The surface this binder covers is a greasy patch of leucines, phenylalanines and alanines on the target's strands. It is bordered by loops rich in proline and polar residues, with an arginine and an aspartate on a short helix at one edge. The target is the molybdopterin synthase sulfur carrier subunit from a Planctomycetia bacterium, a small protein whose C-terminal tail carries sulfur for molybdenum cofactor synthesis. The binder is a 93-residue helical minibinder that meets the patch mainly with its first and fourth helices. The structures and the verdicts below are all a prediction model's opinion of the interface; nothing was measured at the bench.

Target sequence: MTGSGTVTVLFFAAARDAAGTAQLQLPVPEKVTLAQIQQQVLRHAGGLQPLQSLLLWAVNNQYALPATTVQPGDTVACFPPVSGG

Starting binder sequence: SNFTQRAFDRLQRSKDDRRKVRSALRSFRGEAERLVDRLRPSLSEEVRRQLDRVFRRMDELLRKLDSSDPERVADEVIVQILTFQRIIQEALQ

A model of the two together, with the target as the first chain:
Amino acid sequence: MTGSGTVTVLFFAAARDAAGTAQLQLPVPEKVTLAQIQQQVLRHAGGLQPLQSLLLWAVNNQYALPATTVQPGDTVACFPPVSGG
Amino acid sequence: SNFTQRAFDRLQRSKDDRRKVRSALRSFRGEAERLVDRLRPSLSEEVRRQLDRVFRRMDELLRKLDSSDPERVADEVIVQILTFQRIIQEALQ
């Protein structure tokens, strides 16, 4: 795989605790889908797997769905839903 | 909106500084309230209730900031900022 850059994944609150880190850098060769990023994150941060169905995701601070395009240089946020909300 | 990005960035840079977390939270809260006031005629009752819960949570986080770990508070504020954006994004589609 020829690296053309990375995507930074940031974890907040309970997602940070479960991931065991505040962030990951994922090499991406070109644009990919958020769904592909989610799979890589769950592979690298297995502690997130029990939360998988609850996690919410944003790309460049915009709430995003799995089909959203992600490219090198983008920031992805992974966070839990608010309780009571 | 650009103020959401600014708040996110300020909190990421400064989440261990209680004064900077307070300032970023207050600034976002004011900007968010002004946006909601402008959008109010277009917002459903359910959307307004969701936004009220976000504002109440941000006010709670502001109150507990002095007695809590500022990094943990900043994380929770960031979750509220992203949740606010999700609610607005959904309401305007």

Each design was built on the working design, meaning the best so far, and compared with it. The first edit was R86->K, on helix 4 of the binder, where R86 lay against the target's Y63. In comparison to the starting binder, the one carrying K86 showed a predicted gain in affinity for the target, and it became the working design. K86 still touched Y63 and now reached the target's L56 as well. Lysine keeps the positive charge, and its flexible aliphatic chain probably suits a leucine beside a tyrosine.

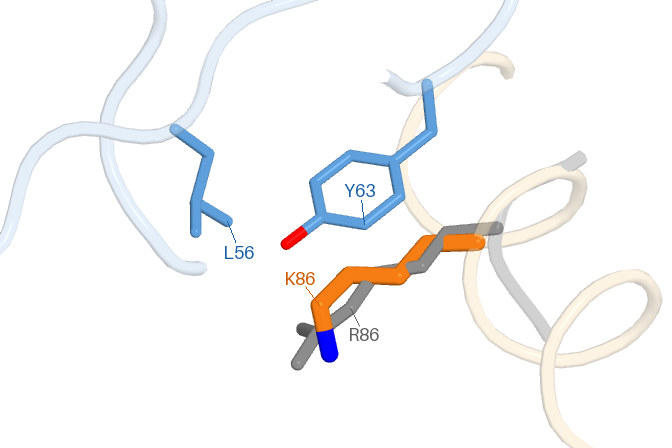
Close-up of R86->K, with the old side chain in gray, the new one in orange and the target's L56 and Y63 in blue. Here and below, any dashes link polar atoms that lie close in one sampled model; some don't hold up in repeat predictions, and the text doesn't count them.

The next design carried F8->Y. F8, on helix 1, sat against the target's L10, F12 and N61. The Y8 variant was predicted to bind the target less avidly than the working design, so F8 stayed. Y8 kept F12 and N61 but lost L10, while the binder's Q80 picked up a contact with V82. The likely reason is that tyrosine's hydroxyl brings polarity to a spot that favors a purely greasy ring.

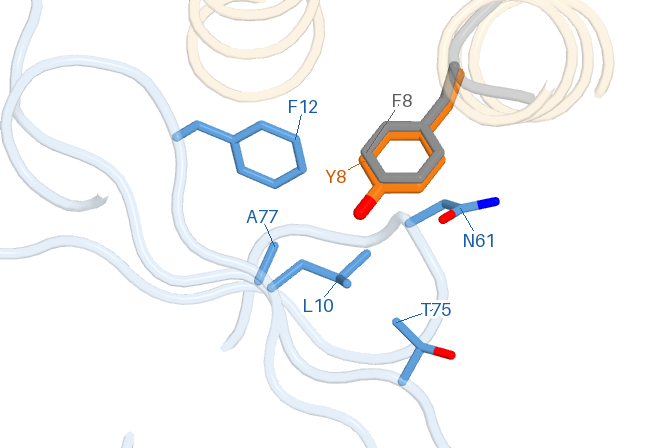
Close-up of F8->Y with the target's L10, F12, N61, T75 and A77.

Then came four edits together: F8->A, E71->M, L82->E and E90->K. F8 was as before, E71 formed a salt bridge with the target's R16, L82 sat on N61 and F79, and E90 only grazed Y63. With this set, binding was predicted to deteriorate greatly versus the working design, which was kept. The model could not place the variant with any confidence, so there are no new contacts to read. The set removed a large ring, a salt bridge and a greasy contact at once, which plausibly accounts for the collapse, but the shares can't be separated.

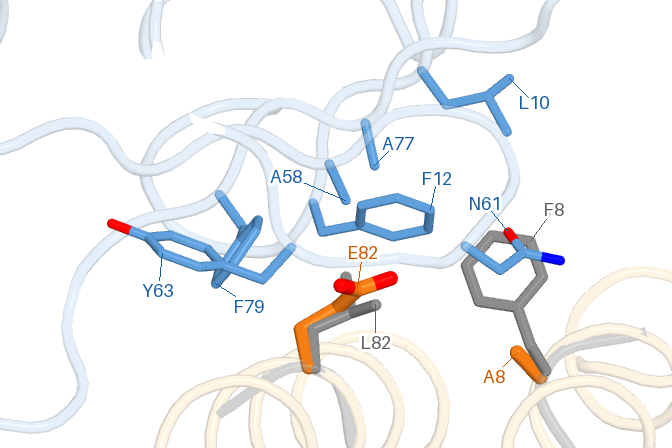
Close-up of L82->E and F8->A, the variant laid onto the earlier design's pose, with the target's L10, F12, A58, N61, Y63, A77 and F79.

Another foursome followed: F8->H, I78->Y, L82->H and K86->R. I78 rested on the target's F12, K86 on L56 and Y63, and F8 and L82 were as described. In comparison to the working design, the binder with these edits showed a large predicted loss of affinity, and it was dropped. Again no trustworthy placement emerged. Two greasy side chains had become polar histidines, a probable contributor, though not one the design isolates.

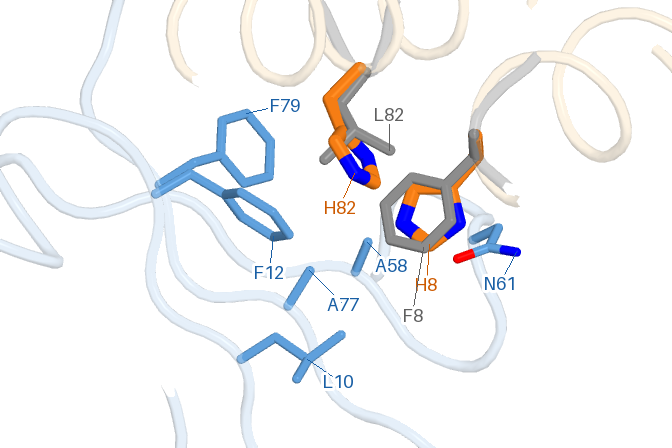
Close-up of L82->H and F8->H, the variant laid onto the earlier design's pose, with the target's L10, F12, A58, N61, A77 and F79.

The next design made a single edit, E71->D, at the helix 4 residue paired with the target's R16. The D71 variant was predicted to bind more avidly than the working design and replaced it. D71 kept the salt bridge with R16. Both side chains carry the same negative charge, so charge alone can't explain the gain, and the contacts don't show why the shorter one did better.

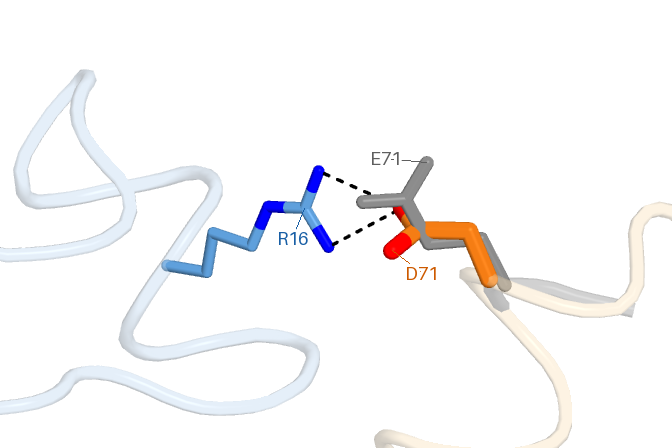
Close-up of E71->D with the target's R16.

Q85->M came next. Q85, on helix 4, lay against the target's Q62 and hydrogen-bonded to the backbone of Y63. Binding was predicted to hold steady versus the working design, so Q85 was retained. M85 gave up both interactions for a faint touch on N61. Methionine can't replace glutamine's hydrogen bond, so the level result suggests that this bond adds little by itself.

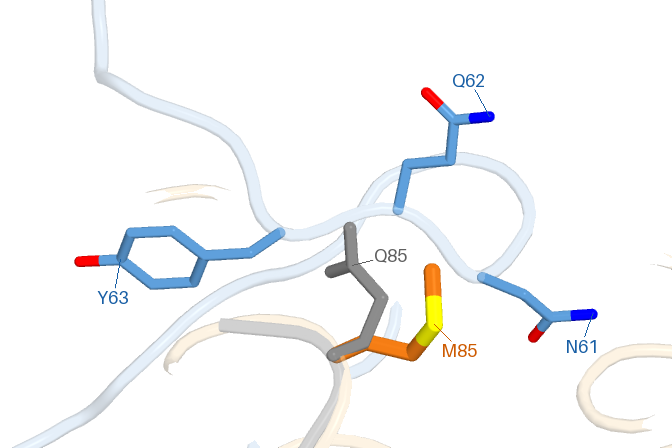
Close-up of Q85->M with the target's N61, Q62 and Y63.

The following design carried R72->Y. R72, on helix 4, formed a salt bridge with the target's D17, though it also lay near the like-charged R16. In comparison to the working design, the Y72 binder showed a predicted loss of affinity, and R72 stayed. Y72 made no lasting contact with the target. Losing the positive charge that paired with D17 is the likely cause.

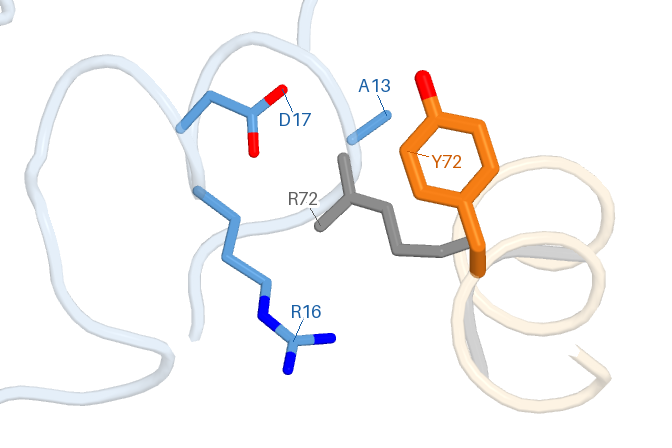
Close-up of R72->Y with the target's A13, R16 and D17.

Four edits were then combined: D9->Q, K15->Y, D75->F and T83->W. D9 lightly touched N61, K15 sat near the like-charged R16, and T83 rested on V82. D75 was the busiest, touching F12 and A13, hydrogen-bonding to A13's backbone and forming a salt bridge with R16. This variant was predicted to bind far less avidly than the working design, which carried on unchanged. The model gave no reliable placement. Replacing D75's charge with a phenylalanine probably hurt, but the other three edits may share the blame.

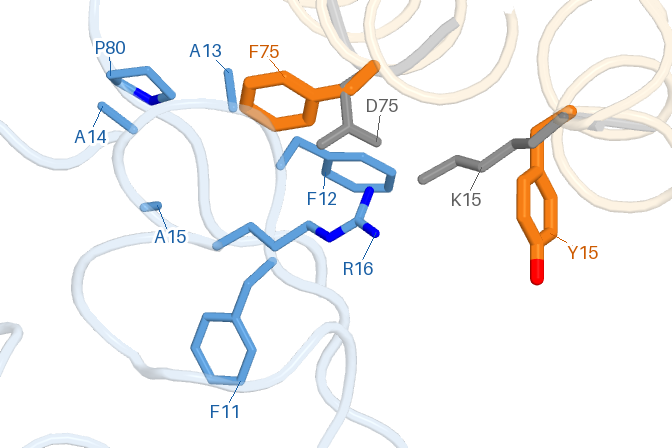
Close-up of D75->F and K15->Y, the variant laid onto the earlier design's pose, with the target's F11, F12, A13, A14, A15, R16 and P80.

T83->N was tried alone next, at the helix 4 position touching V82. Binding was predicted to hold steady versus the working design, so T83 remained. N83 hydrogen-bonded to the backbone of P80 and V82 and touched F79, P81 and V82. Elsewhere F8 lost L10, L82 lost N61, and V79 exchanged F79 for F12 and P80. The new polar contacts may have been offset by those losses.

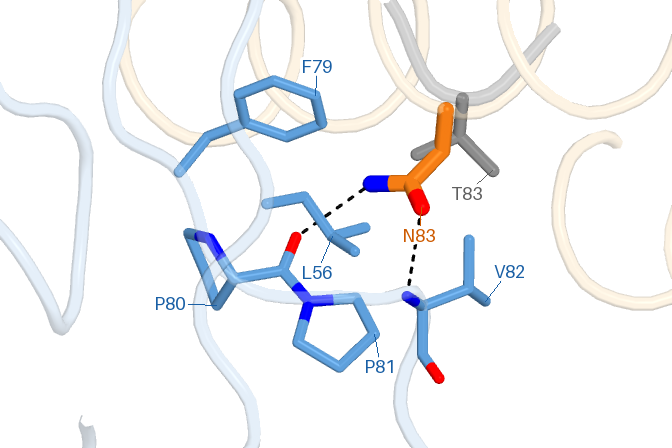
Close-up of T83->N with the target's L56, F79, P80, P81 and V82.

The same edit returned in company: Q5->T, K15->R, P41->G and T83->N. On helix 1, Q5 touched N61 and K15 lay near R16; P41, on helix 2, had no steady contact with the target. In comparison to the working design, this binder showed a predicted gain in affinity, and all four edits were carried forward. T5 still touched N61, R15 still sat near R16, and N83 again bonded to the backbone of P80 and V82. R72 now also lay against R16. Since T83->N alone had come out level, the gain probably needed one or more of its partners, but which one is unresolved.

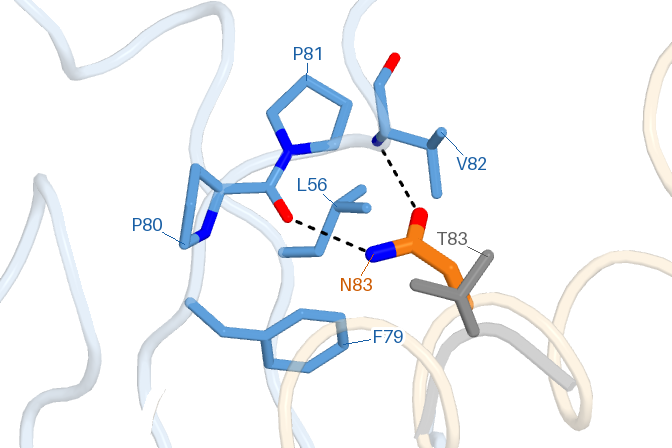
Close-up of T83->N, as part of the four-edit design, with the target's L56, F79, P80, P81 and V82.

Next came D9->N, D71->S, Q80->I and L82->Y. D9 now hydrogen-bonded to N61, D71 held its salt bridge with R16, Q80 lightly touched V82, and L82 sat on A58 and F79. The combined variant was predicted to bind less avidly than the working design and was set aside. Y82 gained contacts with A77 and N61, including a hydrogen bond to N61, but N9 and S71 lost their partners, and F8 and Q12 both came away from F12. Serine carries no charge to pair with R16, a likely part of the loss.

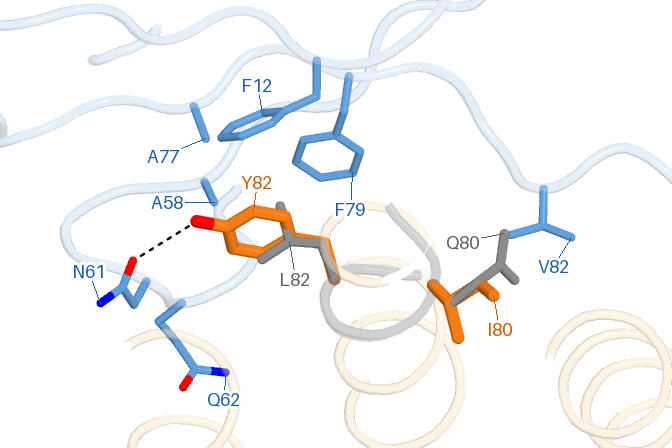
Close-up of L82->Y and Q80->I with the target's F12, A58, N61, Q62, A77, F79 and V82.

T5->V followed, at the helix 1 residue touching N61. Binding was predicted to hold steady versus the working design, and T5 was kept. V5 touched both N61 and Q62. Threonine and valine are similar in size, which probably explains why the swap mattered so little.

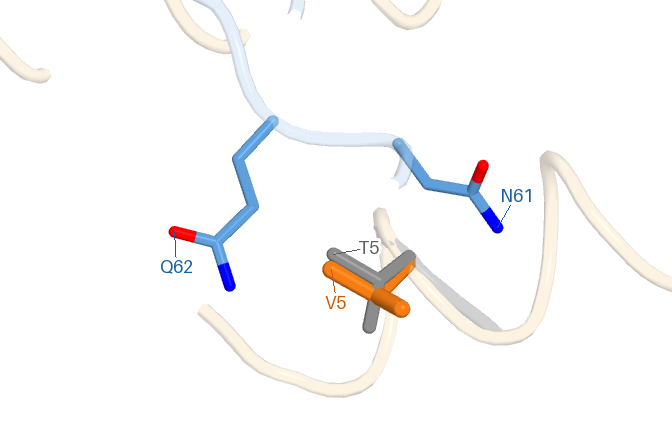
Close-up of T5->V with the target's N61 and Q62.

Another group brought Q12->N, V54->T, I78->V and V79->Y. Q12 and I78 both rested on F12, V54 on helix 3 faintly touched V82, and V79 lay on P80. In comparison to the working design, the resulting binder showed a large predicted loss of affinity, and it was discarded. Y79 gained L56, F79 and P81, yet the whole binder shifted on the target: V78 moved from F12 to F79, and F8 left F12 for F79. The larger tyrosine may have forced that shift, though the edits came as a set.

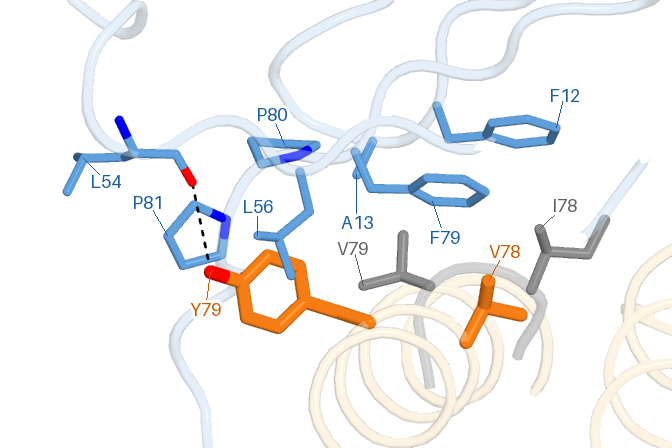
Close-up of V79->Y and I78->V with the target's F12, A13, L54, L56, F79, P80 and P81.

Then R72->F, V79->I, L82->H and Q85->N were made together. R72 held D17 in a salt bridge and lay on R16, V79 touched P80, and L82 sat on A58 and F79. Q85 touched Q62 and hydrogen-bonded to the backbone of N61 and Y63. The variant was predicted to bind far less avidly than the working design, which stood. No dependable placement came out of the model. Loss of R72's charge is a plausible contributor, in keeping with the earlier tyrosine at that position.

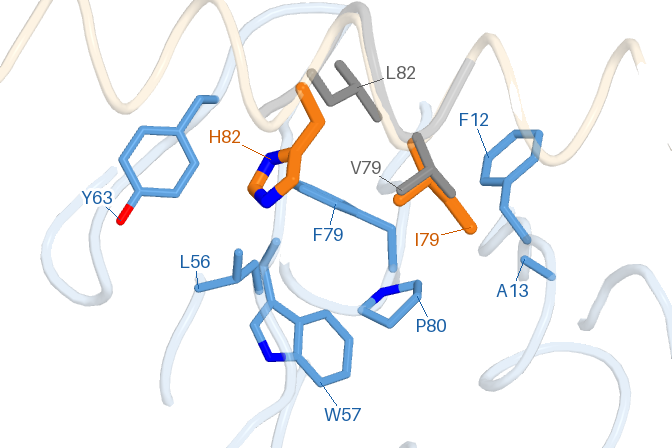
Close-up of L82->H and V79->I, the variant laid onto the earlier design's pose, with the target's F12, A13, L56, W57, Y63, F79 and P80.

Q80->F, L82->R, K86->L and E90->Q formed the next set. Q80 and E90 only brushed V82 and Y63, L82 sat on A58 and F79, and K86 on L56 and Y63. Binding was predicted to deteriorate greatly versus the working design, so none of the four was kept. Many contacts survived: R82 hydrogen-bonded to N61, and F80 lay on V82. But L86 lost L56, and Q85 lost its bond to Y63's backbone. Putting a charged arginine on the greasy patch is a likely, though unproven, cause.

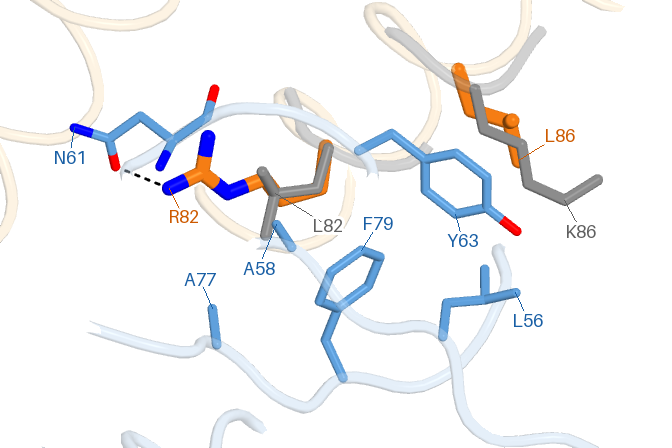
Close-up of L82->R and K86->L with the target's L56, A58, N61, Y63, A77 and F79.

Q80->V was then tested alone, at the helix 4 residue lightly touching V82. In comparison to the working design, the V80 binder showed no predicted change in affinity, and Q80 stayed. V80 touched V82 just as lightly, while R57 gained a contact there. With so little contact on either side of the edit, a level result is unsurprising.

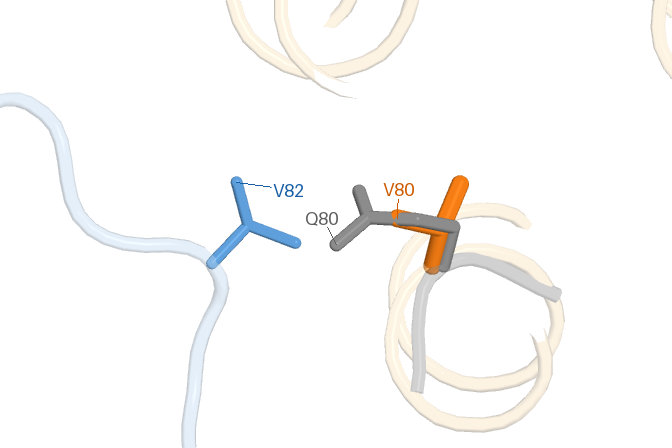
Close-up of Q80->V with the target's V82.

The last design carried E60->D, on helix 3, where E60 made no steady contact with the target. The D60 variant was predicted to bind about as well as the working design, and E60 was kept. D60 touched nothing on the target either, though Q89 gained a hydrogen bond to Q62. The edit keeps the charge and lies away from the interface, which fits the flat outcome.

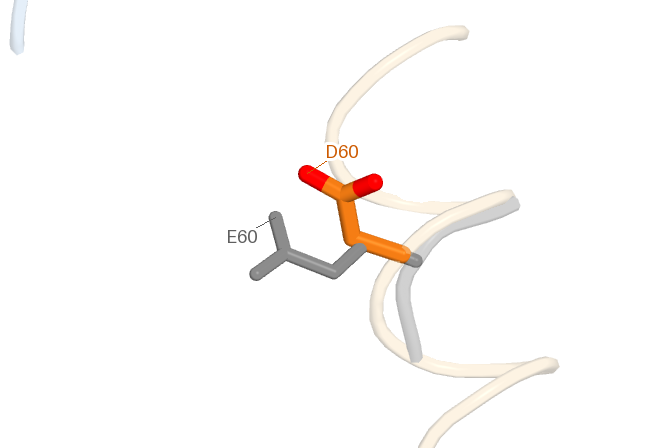
Close-up of E60->D, with no target residue close enough to be drawn.

The overall best is therefore the four-edit design built on K86 and D71. It differs from the starting binder by Q5->T, K15->R, P41->G, E71->D, T83->N and R86->K, and it is predicted to bind far better than that start, with a confidently modelled interface.

Final binder sequence: SNFTTRAFDRLQRSRDDRRKVRSALRSFRGEAERLVDRLRGSLSEEVRRQLDRVFRRMDELLRKLDSSDPDRVADEVIVQILNFQKIIQEALQ

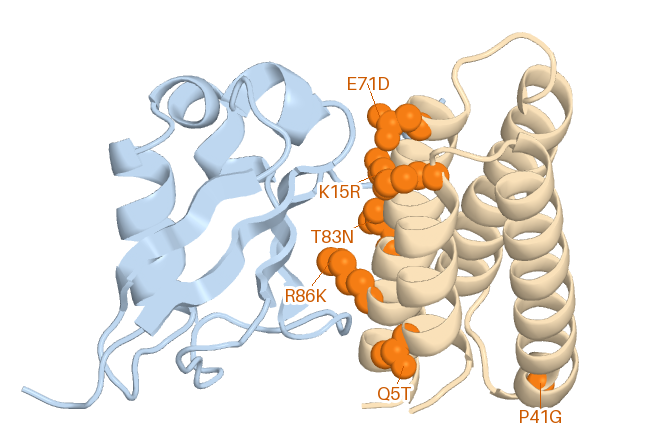
The whole final complex, with the target in pale blue, the binder in pale orange and the side chains that differ from the start as orange spheres.

What this target wants, as far as the predictions go, is a greasy center with charges placed at its edge. Position 8 favors phenylalanine against F12: tyrosine alone was worse, and alanine and histidine appeared only in failing sets. Leucine at 82, over A58 and F79, is also favored, since every set that replaced it lost affinity, though it was never tested alone. I78 and V79 look best left as they are, with the same caution.

At the charged edge, position 72 wants a positive side chain for D17, and position 71 a negative one for R16, with aspartate preferred to glutamate. D75 also pairs with R16 and is probably worth keeping, though it was changed only within a failing set. At 86, lysine is favored over arginine beside L56 and Y63. Asparagine at 83 offers hydrogen bonds to the backbone of P80 and V82, but the predictions credit it only in company.

Positions 5, 80 and 85 tolerated single swaps to valine, valine and methionine, so they are reasonable places to adjust other properties. The things to avoid are polar or charged groups on the greasy center, the loss of charges facing R16 and D17, and several simultaneous changes to contact residues, which usually cost predicted affinity and hid the cause.